The surface this antibody Fv covers is mostly helical, with exposed aromatic rings, a band of threonines and asparagines, and lysines nearby. It belongs to a helix-turn-helix domain-containing protein from Bacteroidota.

Target sequence: MNHLNRAVKEATGKPTTVHIAERIIGEAKALLHHTSWSTAEIAYSLGFEYPTYFNNFFKKHTGTTPLAFRKAT

Starting Fv: VH: EVQLVESGGGLVQPGGSLRLSCAASGYTFTERIQHWVRQAPGKGLEWVGMINPRDGETRFNPNFKDRFTISADTSKNTAYLQMNSLRAEDTAVYYCATSEEDFYYFQYWGQGTLVTVSS VL: DIQMTQSPSSLSASVGDRVTITCKSSQSLLSPYSDDNNLAWYQQKPGKAPKLLIYWADTLESGVPSRFSGSGSGTDFTLTISSLQPEDFATYYCQQYLEYPLTFGQGTKVEIK

Folding the sequences together gives this model.
Amino acid sequence: MNHLNRAVKEATGKPTTVHIAERIIGEAKALLHHTSWSTAEIAYSLGFEYPTYFNNFFKKHTGTTPLAFRKAT
Amino acid sequence: EVQLVESGGGLVQPGGSLRLSCAASGYTFTERIQHWVRQAPGKGLEWVGMINPRDGETRFNPNFKDRFTISADTSKNTAYLQMNSLRAEDTAVYYCATSEEDFYYFQYWGQGTLVTVSS
Amino acid sequence: DIQMTQSPSSLSASVGDRVTITCKSSQSLLSPYSDDNNLAWYQQKPGKAPKLLIYWADTLESGVPSRFSGSGSGTDFTLTISSLQPEDFATYYCQQYLEYPLTFGQGTKVEIK
């Protein structure tokens, strides 16, 4: 309950937010695979204020950039 | 090889307008962000703004938002910087540069075009 | 806006010297969501466009000599040239790419002593 209200801002490194981060990454991978949306459009749809925040988040959790992930799959 | 070629610079009077072009080659134009970066004589680098040619989204340095616009023509692999209401402080070399869509550091740069705003 | 401040503004050095340039940002260049620093370094010679040297604060761009290195994190960053060469006399800029507007440091000019 209080954890969900903070989850997007704190989705890195905290035990209670790991499952939210995994869901965001899963949704991001689906959008990268199934759409031609820019990484900025994907970032905004997932609630990130800046595209670079999403891009950094994705790279941290997957080891690759969103664009590199899309090209590989 | 990636090439960016700016054109359209020159001498213009204060209050005038000028359109710069950046012709791109050697990569898929819609896969990279086009940026404009300027450098006044003897001064540092200043980011002007960008366009993503894939969806037409633009972002600007707030210092320019009411006077400059950025567009792209994907059929010509060319980005444009339209500058209006020019002032003496707009005198600079204007570079185009590209970044990946993901992160905005500039692997490729043009050689720049000089804009001089003077009476 | 994220303000970038370099020091020194200029320096004089001899071939073979170790050169260190610092860059400070007005806020952390680590995003809220990652441990990666959103900082790049460029070299610019007179009359030429800037050339990318380093991104992610410490990753060398392809083709850049290994005497260049970057370090630091958060708000404090350093570009080091381990043994200055004649072709390294130039102006160096740091740049943040975390947030709009993208901003550069004011530059550090490295001159022959």

Structures and outcomes here are computed rather than measured, with each effect coming from a comparison of predicted interfaces. Each mutant is built on and compared with the parent, the best design so far. Binder residues carry H: or L: for the heavy or light chain, target residues have no prefix, and numbering runs sequentially along each chain.

## Mutant 1: H:Asn52 and L:Leu98

What does H:N52K/L:L98T do? Predicted binding is weaker, so the parent stays. In the parent, H:Asn52 only grazes Ser38, while L:Leu98 rests against Tyr53 and hydrogen-bonds through its backbone to Thr52. The mutant cannot be placed reliably on the target, and neither replacement can be singled out.

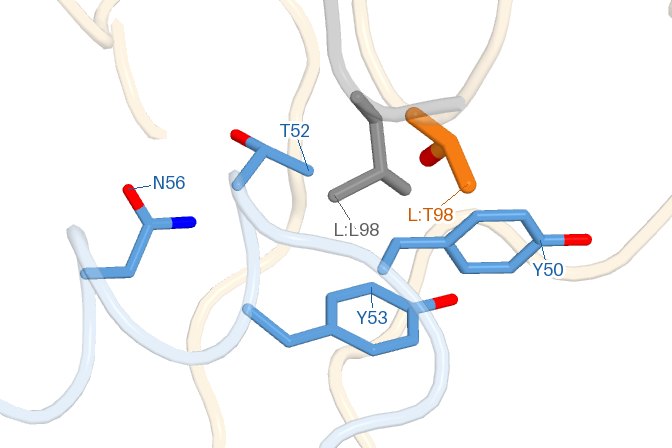
L:L98T near Tyr50, Thr52, Tyr53 and Asn56, with the old side chain gray, the new one orange and target residues blue. The close-ups each come from a single predicted structure, whose polar contacts are dashed; some don't hold up in repeat predictions, and the text doesn't count them.

## Mutant 2: L:Asn38

How does L:N38E fare? It underperforms in silico and is dropped. L:Asn38, in CDR-L1, hydrogen-bonds to Asn56. The mutant's pose is uncertain, but a longer, charged side chain probably fits poorly where a short neutral amide meets another.

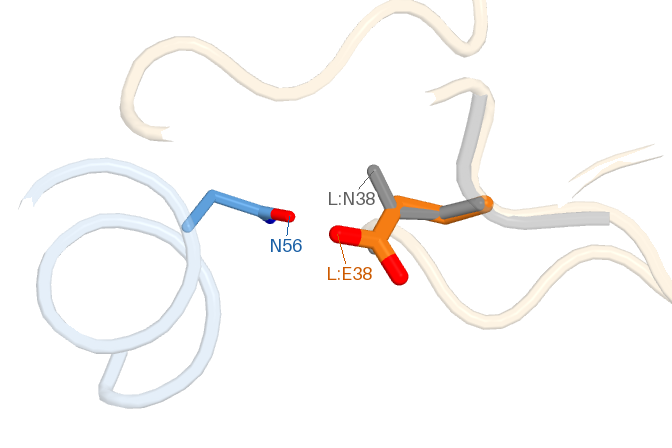
L:N38E laid onto the parent's pose, beside Asn56.

## Mutant 3: H:Asp55 and L:Tyr100

What happens with H:D55N/L:Y100W? The modelled interaction gets stronger, and this becomes the parent. H:Asp55 hydrogen-bonds to Ser38 but sits near the similarly charged Glu41, whereas neutral H:Asn55 hydrogen-bonds to Glu41 itself. In CDR-L3, tryptophan lies against Tyr50 and Pro51, which tyrosine hardly reaches. Nearby, H:Tyr104 shifts from Thr52 to Pro51. Both charge relief and fuller packing may contribute.

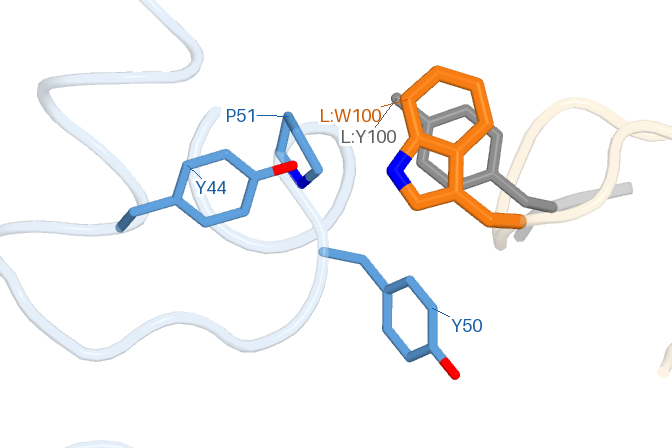
L:Y100W with Tyr44, Tyr50 and Pro51.

## Mutant 4: L:Tyr33 and L:Trp56

And L:Y33W/L:W56L? The pair is computed to be favorable and is carried forward. L:Trp33 keeps the tyrosine's contacts with Phe48, Tyr53 and Phe57, while giving up Val8, Lys9 and a hydrogen bond to the Asn5 backbone. Position L:56 only brushes Lys59 with either side chain. The larger ring may suit the aromatic cluster, though the two effects cannot be separated.

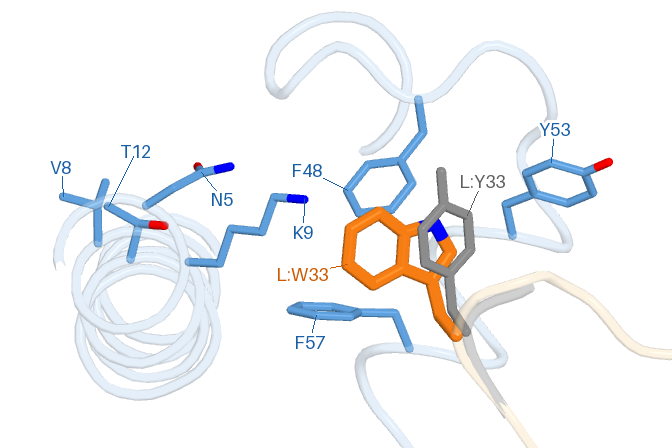
L:Y33W among target residues including Val8, Phe48, Tyr53 and Phe57.

## Mutant 5: L:Leu30

What comes of L:L30V? Predicted binding is stronger, making this the new parent. Neither leucine nor valine holds a lasting contact with the target, so the contacts do not explain the gain. An indirect effect on the shape of CDR-L1 is one possibility.

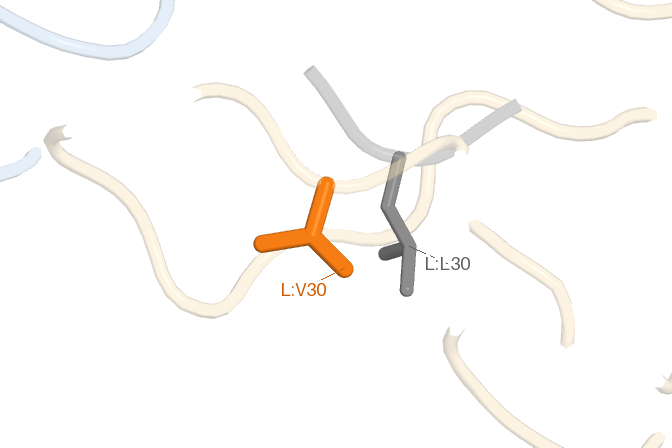
L:L30V, with no target residue close enough to draw.

## Mutant 6: L:Asn38 and L:Leu98

How does L:N38L/L:L98Y compare? The modelled interaction gets much weaker, and the parent stands. L:Asn38 touches Thr52 and hydrogen-bonds to Asn56, while L:Leu98 leans on Tyr53. No dependable pose emerges for the mutant. A leucine side chain cannot supply the amide's hydrogen bond, and tyrosine might crowd Tyr53.

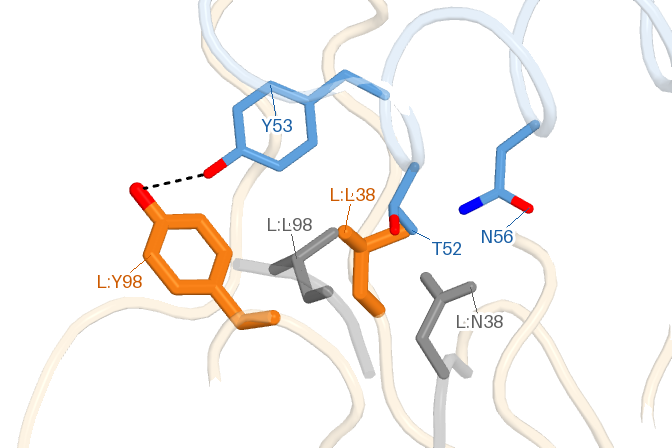
L:N38L/L:L98Y with Thr52, Tyr53 and Asn56.

## Mutant 7: L:Asp36 and L:Leu98

What is the effect of L:D36T/L:L98I? It is computed to be unfavorable and is set aside. L:Asp36 forms a salt bridge with Lys59, whereas threonine merely skims Asn56, and the neighboring bridge from L:Asp35 to Lys60 also goes. L:Ile98 still meets Tyr53 and adds a backbone hydrogen bond to Thr52. Lost charge pairing is a plausible cause, although neither replacement is tested alone.

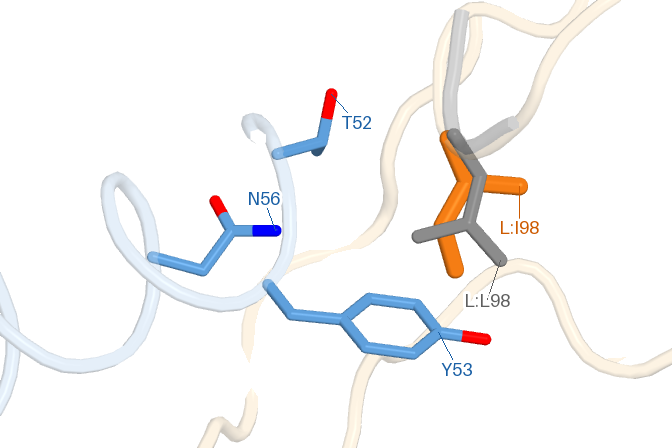
L:L98I beside Thr52, Tyr53 and Asn56.

## Mutant 8: H:Tyr104 and L:Leu56

Where does H:Y104S/L:L56H lead? Predicted binding is far weaker, so neither replacement is kept. H:Tyr104, in CDR-H3, sits against Pro51, but serine finds no stable partner. Histidine at L:56 stays as marginal to Lys59 as leucine. H:Asp102 also loses its hydrogen bond to Thr39, and L:Trp100 lets go of Tyr44 and Tyr50, suggesting a disturbance that spreads across both chains.

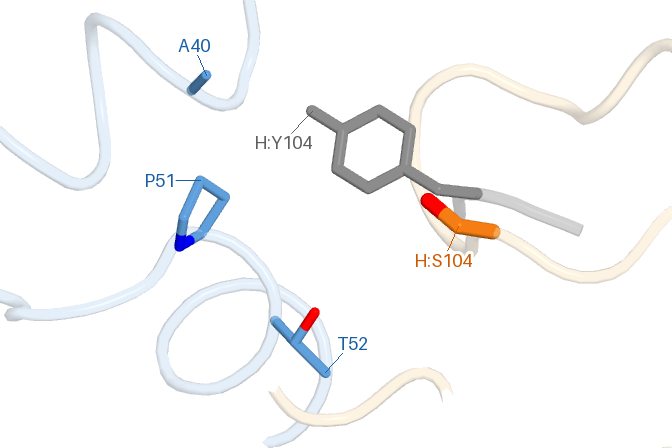
H:Y104S with Ala40, Pro51 and Thr52.

## Mutant 9: L:Ser34 and L:Leu56

What about L:S34P/L:L56P? It is predicted to be severely damaging and is discarded. In the parent, L:Ser34 contacts Asn56 and L:Leu56 just reaches Lys59. The mutant has no trustworthy placement. Proline restricts the backbone and removes its amide hydrogen, so either loop could be distorted.

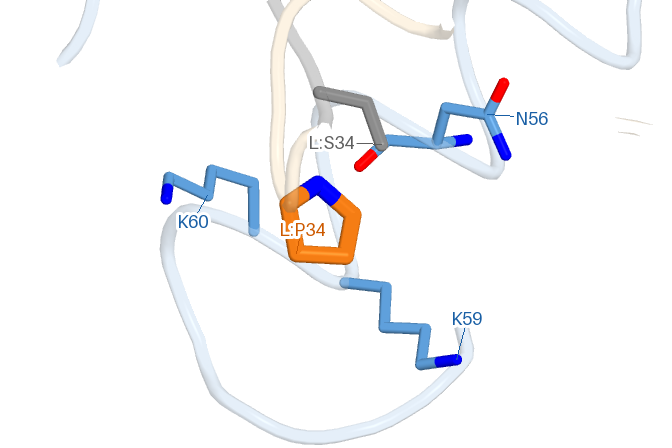
L:S34P overlaid on the parent's pose, near Asn56, Lys59 and Lys60.

## Mutant 10: H:Asp102 and L:Asp36

How does H:D102T/L:D36N perform? It greatly underperforms in silico, leaving the parent in place. H:Asp102 hydrogen-bonds to Thr39, Thr65 and the Leu67 backbone, and through its own backbone to Asn55. Threonine simply rests against Thr39 and Asn55. Meanwhile, L:Asn36 trades the Lys59 salt bridge for a hydrogen bond to Asn56. The loss of either carboxylate, or both, could explain the drop.

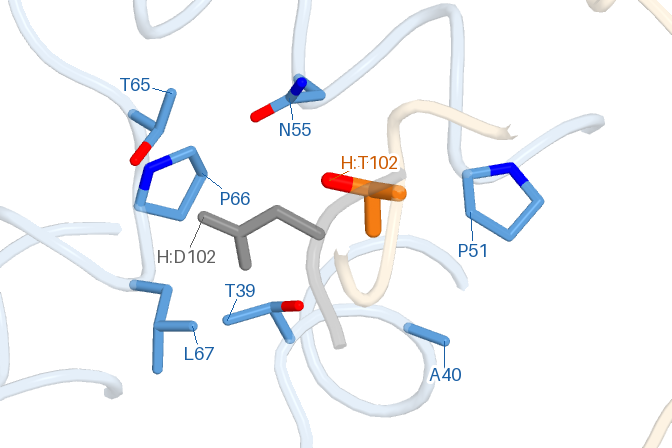
H:D102T amid target residues including Thr39, Asn55, Thr65 and Leu67.

## Mutant 11: H:Phe103

What does H:F103E change? The modelled interaction gets weaker, so phenylalanine stays. Its ring lies across Thr52, Asn55 and Thr65, while glutamate makes only glancing contact with Asn55 and Thr65. Although this patch is polar, it seems to prefer a broad ring to a flexible acid.

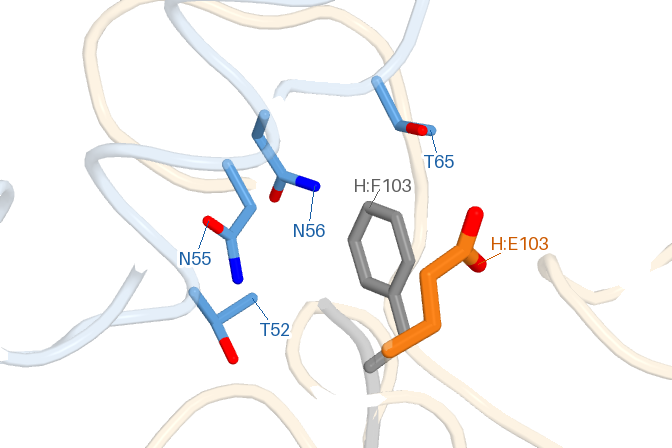
H:F103E with Thr52, Asn55, Asn56 and Thr65.

## Mutant 12: L:Trp100

What if L:W100Y restores the original residue? Predicted binding is weaker, and tryptophan is retained. Tyrosine still contacts Tyr50 and Pro51 but lacks the hydrogen bond that L:Trp100 makes to Tyr44 in this parent. H:Tyr104 also slips off Pro51. This single replacement shows that tryptophan contributes in the model, perhaps by combining a wide ring with a well-placed donor.

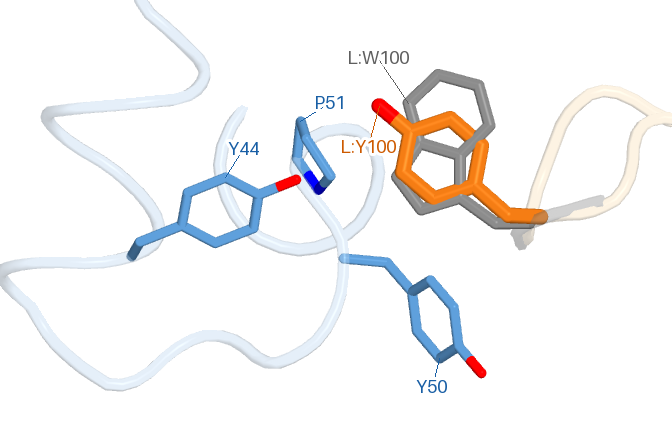
L:W100Y next to Tyr44, Tyr50 and Pro51.

## Mutant 13: H:Arg54 and H:Asn55

How does H:R54E/H:N55I turn out? It is computed to be highly unfavorable and is not adopted. H:Arg54 hydrogen-bonds to the backbone of Ser36 and Trp37 and touches Ser38, despite lying near Arg70, while H:Asn55 bonds to Glu41. The mutant's position is unresolved, but neither new side chain is a good donor, and glutamate might repel Glu41.

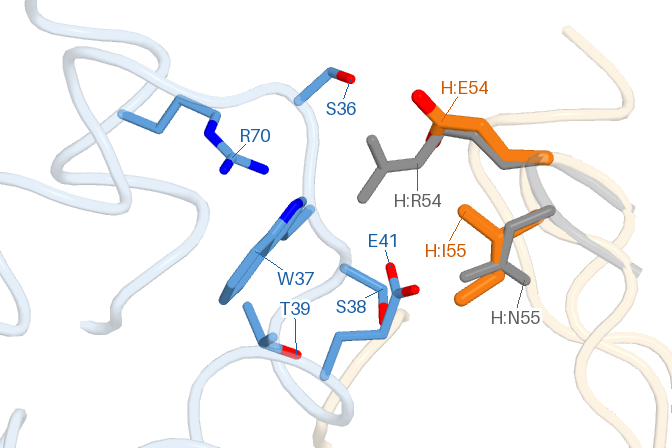
H:R54E/H:N55I laid onto the parent's pose, near Ser36, Trp37, Glu41 and Arg70.

## Mutant 14: H:Tyr104

What does H:Y104T do by itself? The modelled interaction gets far weaker, and the parent is unchanged. Threonine gives up Pro51 and scarcely reaches Thr52. The bridge from L:Asp35 to Lys60 disappears, and new contacts, including a salt bridge from H:Arg54 to Glu41, do not compensate. As with serine, a small side chain seems unable to fill the ring's space.

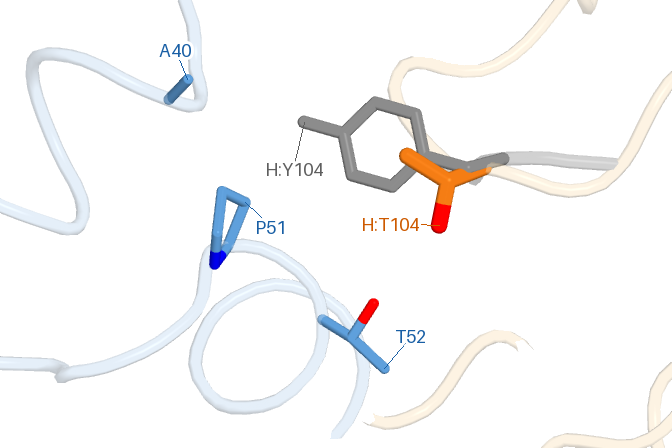
H:Y104T beside Ala40, Pro51 and Thr52.

## Mutant 15: H:Arg54 and L:Ser34

What follows from H:R54T/L:S34Y? The pair is predicted to be very damaging and is left out. With no credible pose, the reasons are tentative. Threonine is probably too short for arginine's bonds to Ser36 and Trp37, and tyrosine may be too bulky where L:Ser34 meets Asn56.

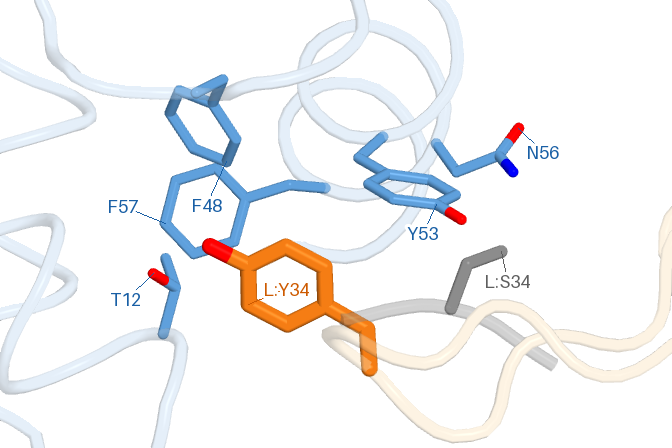
L:S34Y with Thr12, Phe48, Tyr53, Asn56 and Phe57.

## The resulting design

The best design overall is mutant 5, which carries H:D55N/L:L30V/L:Y33W/L:W56L/L:Y100W. Its predicted binding is far stronger than that of the starting Fv, with moderate confidence in the modelled interface.

Final Fv: VH: EVQLVESGGGLVQPGGSLRLSCAASGYTFTERIQHWVRQAPGKGLEWVGMINPRNGETRFNPNFKDRFTISADTSKNTAYLQMNSLRAEDTAVYYCATSEEDFYYFQYWGQGTLVTVSS VL: DIQMTQSPSSLSASVGDRVTITCKSSQSLVSPWSDDNNLAWYQQKPGKAPKLLIYLADTLESGVPSRFSGSGSGTDFTLTISSLQPEDFATYYCQQYLEWPLTFGQGTKVEIK

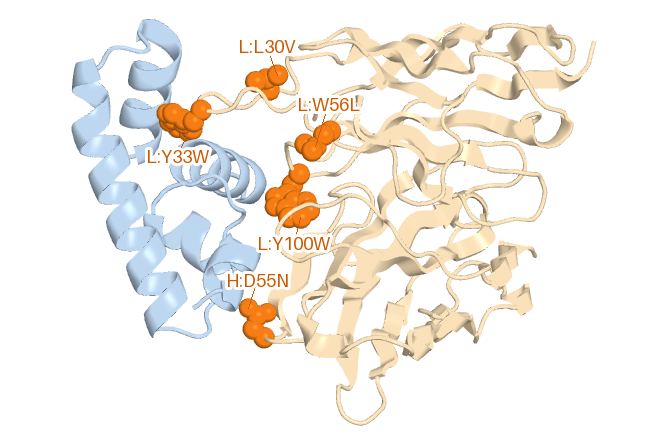
The final complex, with the target pale blue, the binder pale orange and side chains that differ from the start as orange spheres.

## What this target wants

The predictions favor large aromatic side chains at H:103 over Thr52, Asn55 and Thr65, at H:104 against Pro51, and at L:100, where tryptophan spans Tyr44, Tyr50 and Pro51. Single replacements support each of these, as well as asparagine at L:38 facing Asn56 and valine at the noncontacting L:30.

With less certainty, because the evidence comes from pairs, they favor tryptophan at L:33 against Phe48 and Phe57, and a neutral amide at H:55 beside Glu41. The same goes for arginine at H:54 along the target backbone, aspartate at H:102 between Thr39 and Thr65, and aspartate at L:36 opposite Lys59.

The models argue against shrinking the CDR-H3 rings and against glutamate at H:103 or L:38. More tentatively, they also disfavor prolines at L:34 and L:56, and removing the aspartates at H:102 and L:36.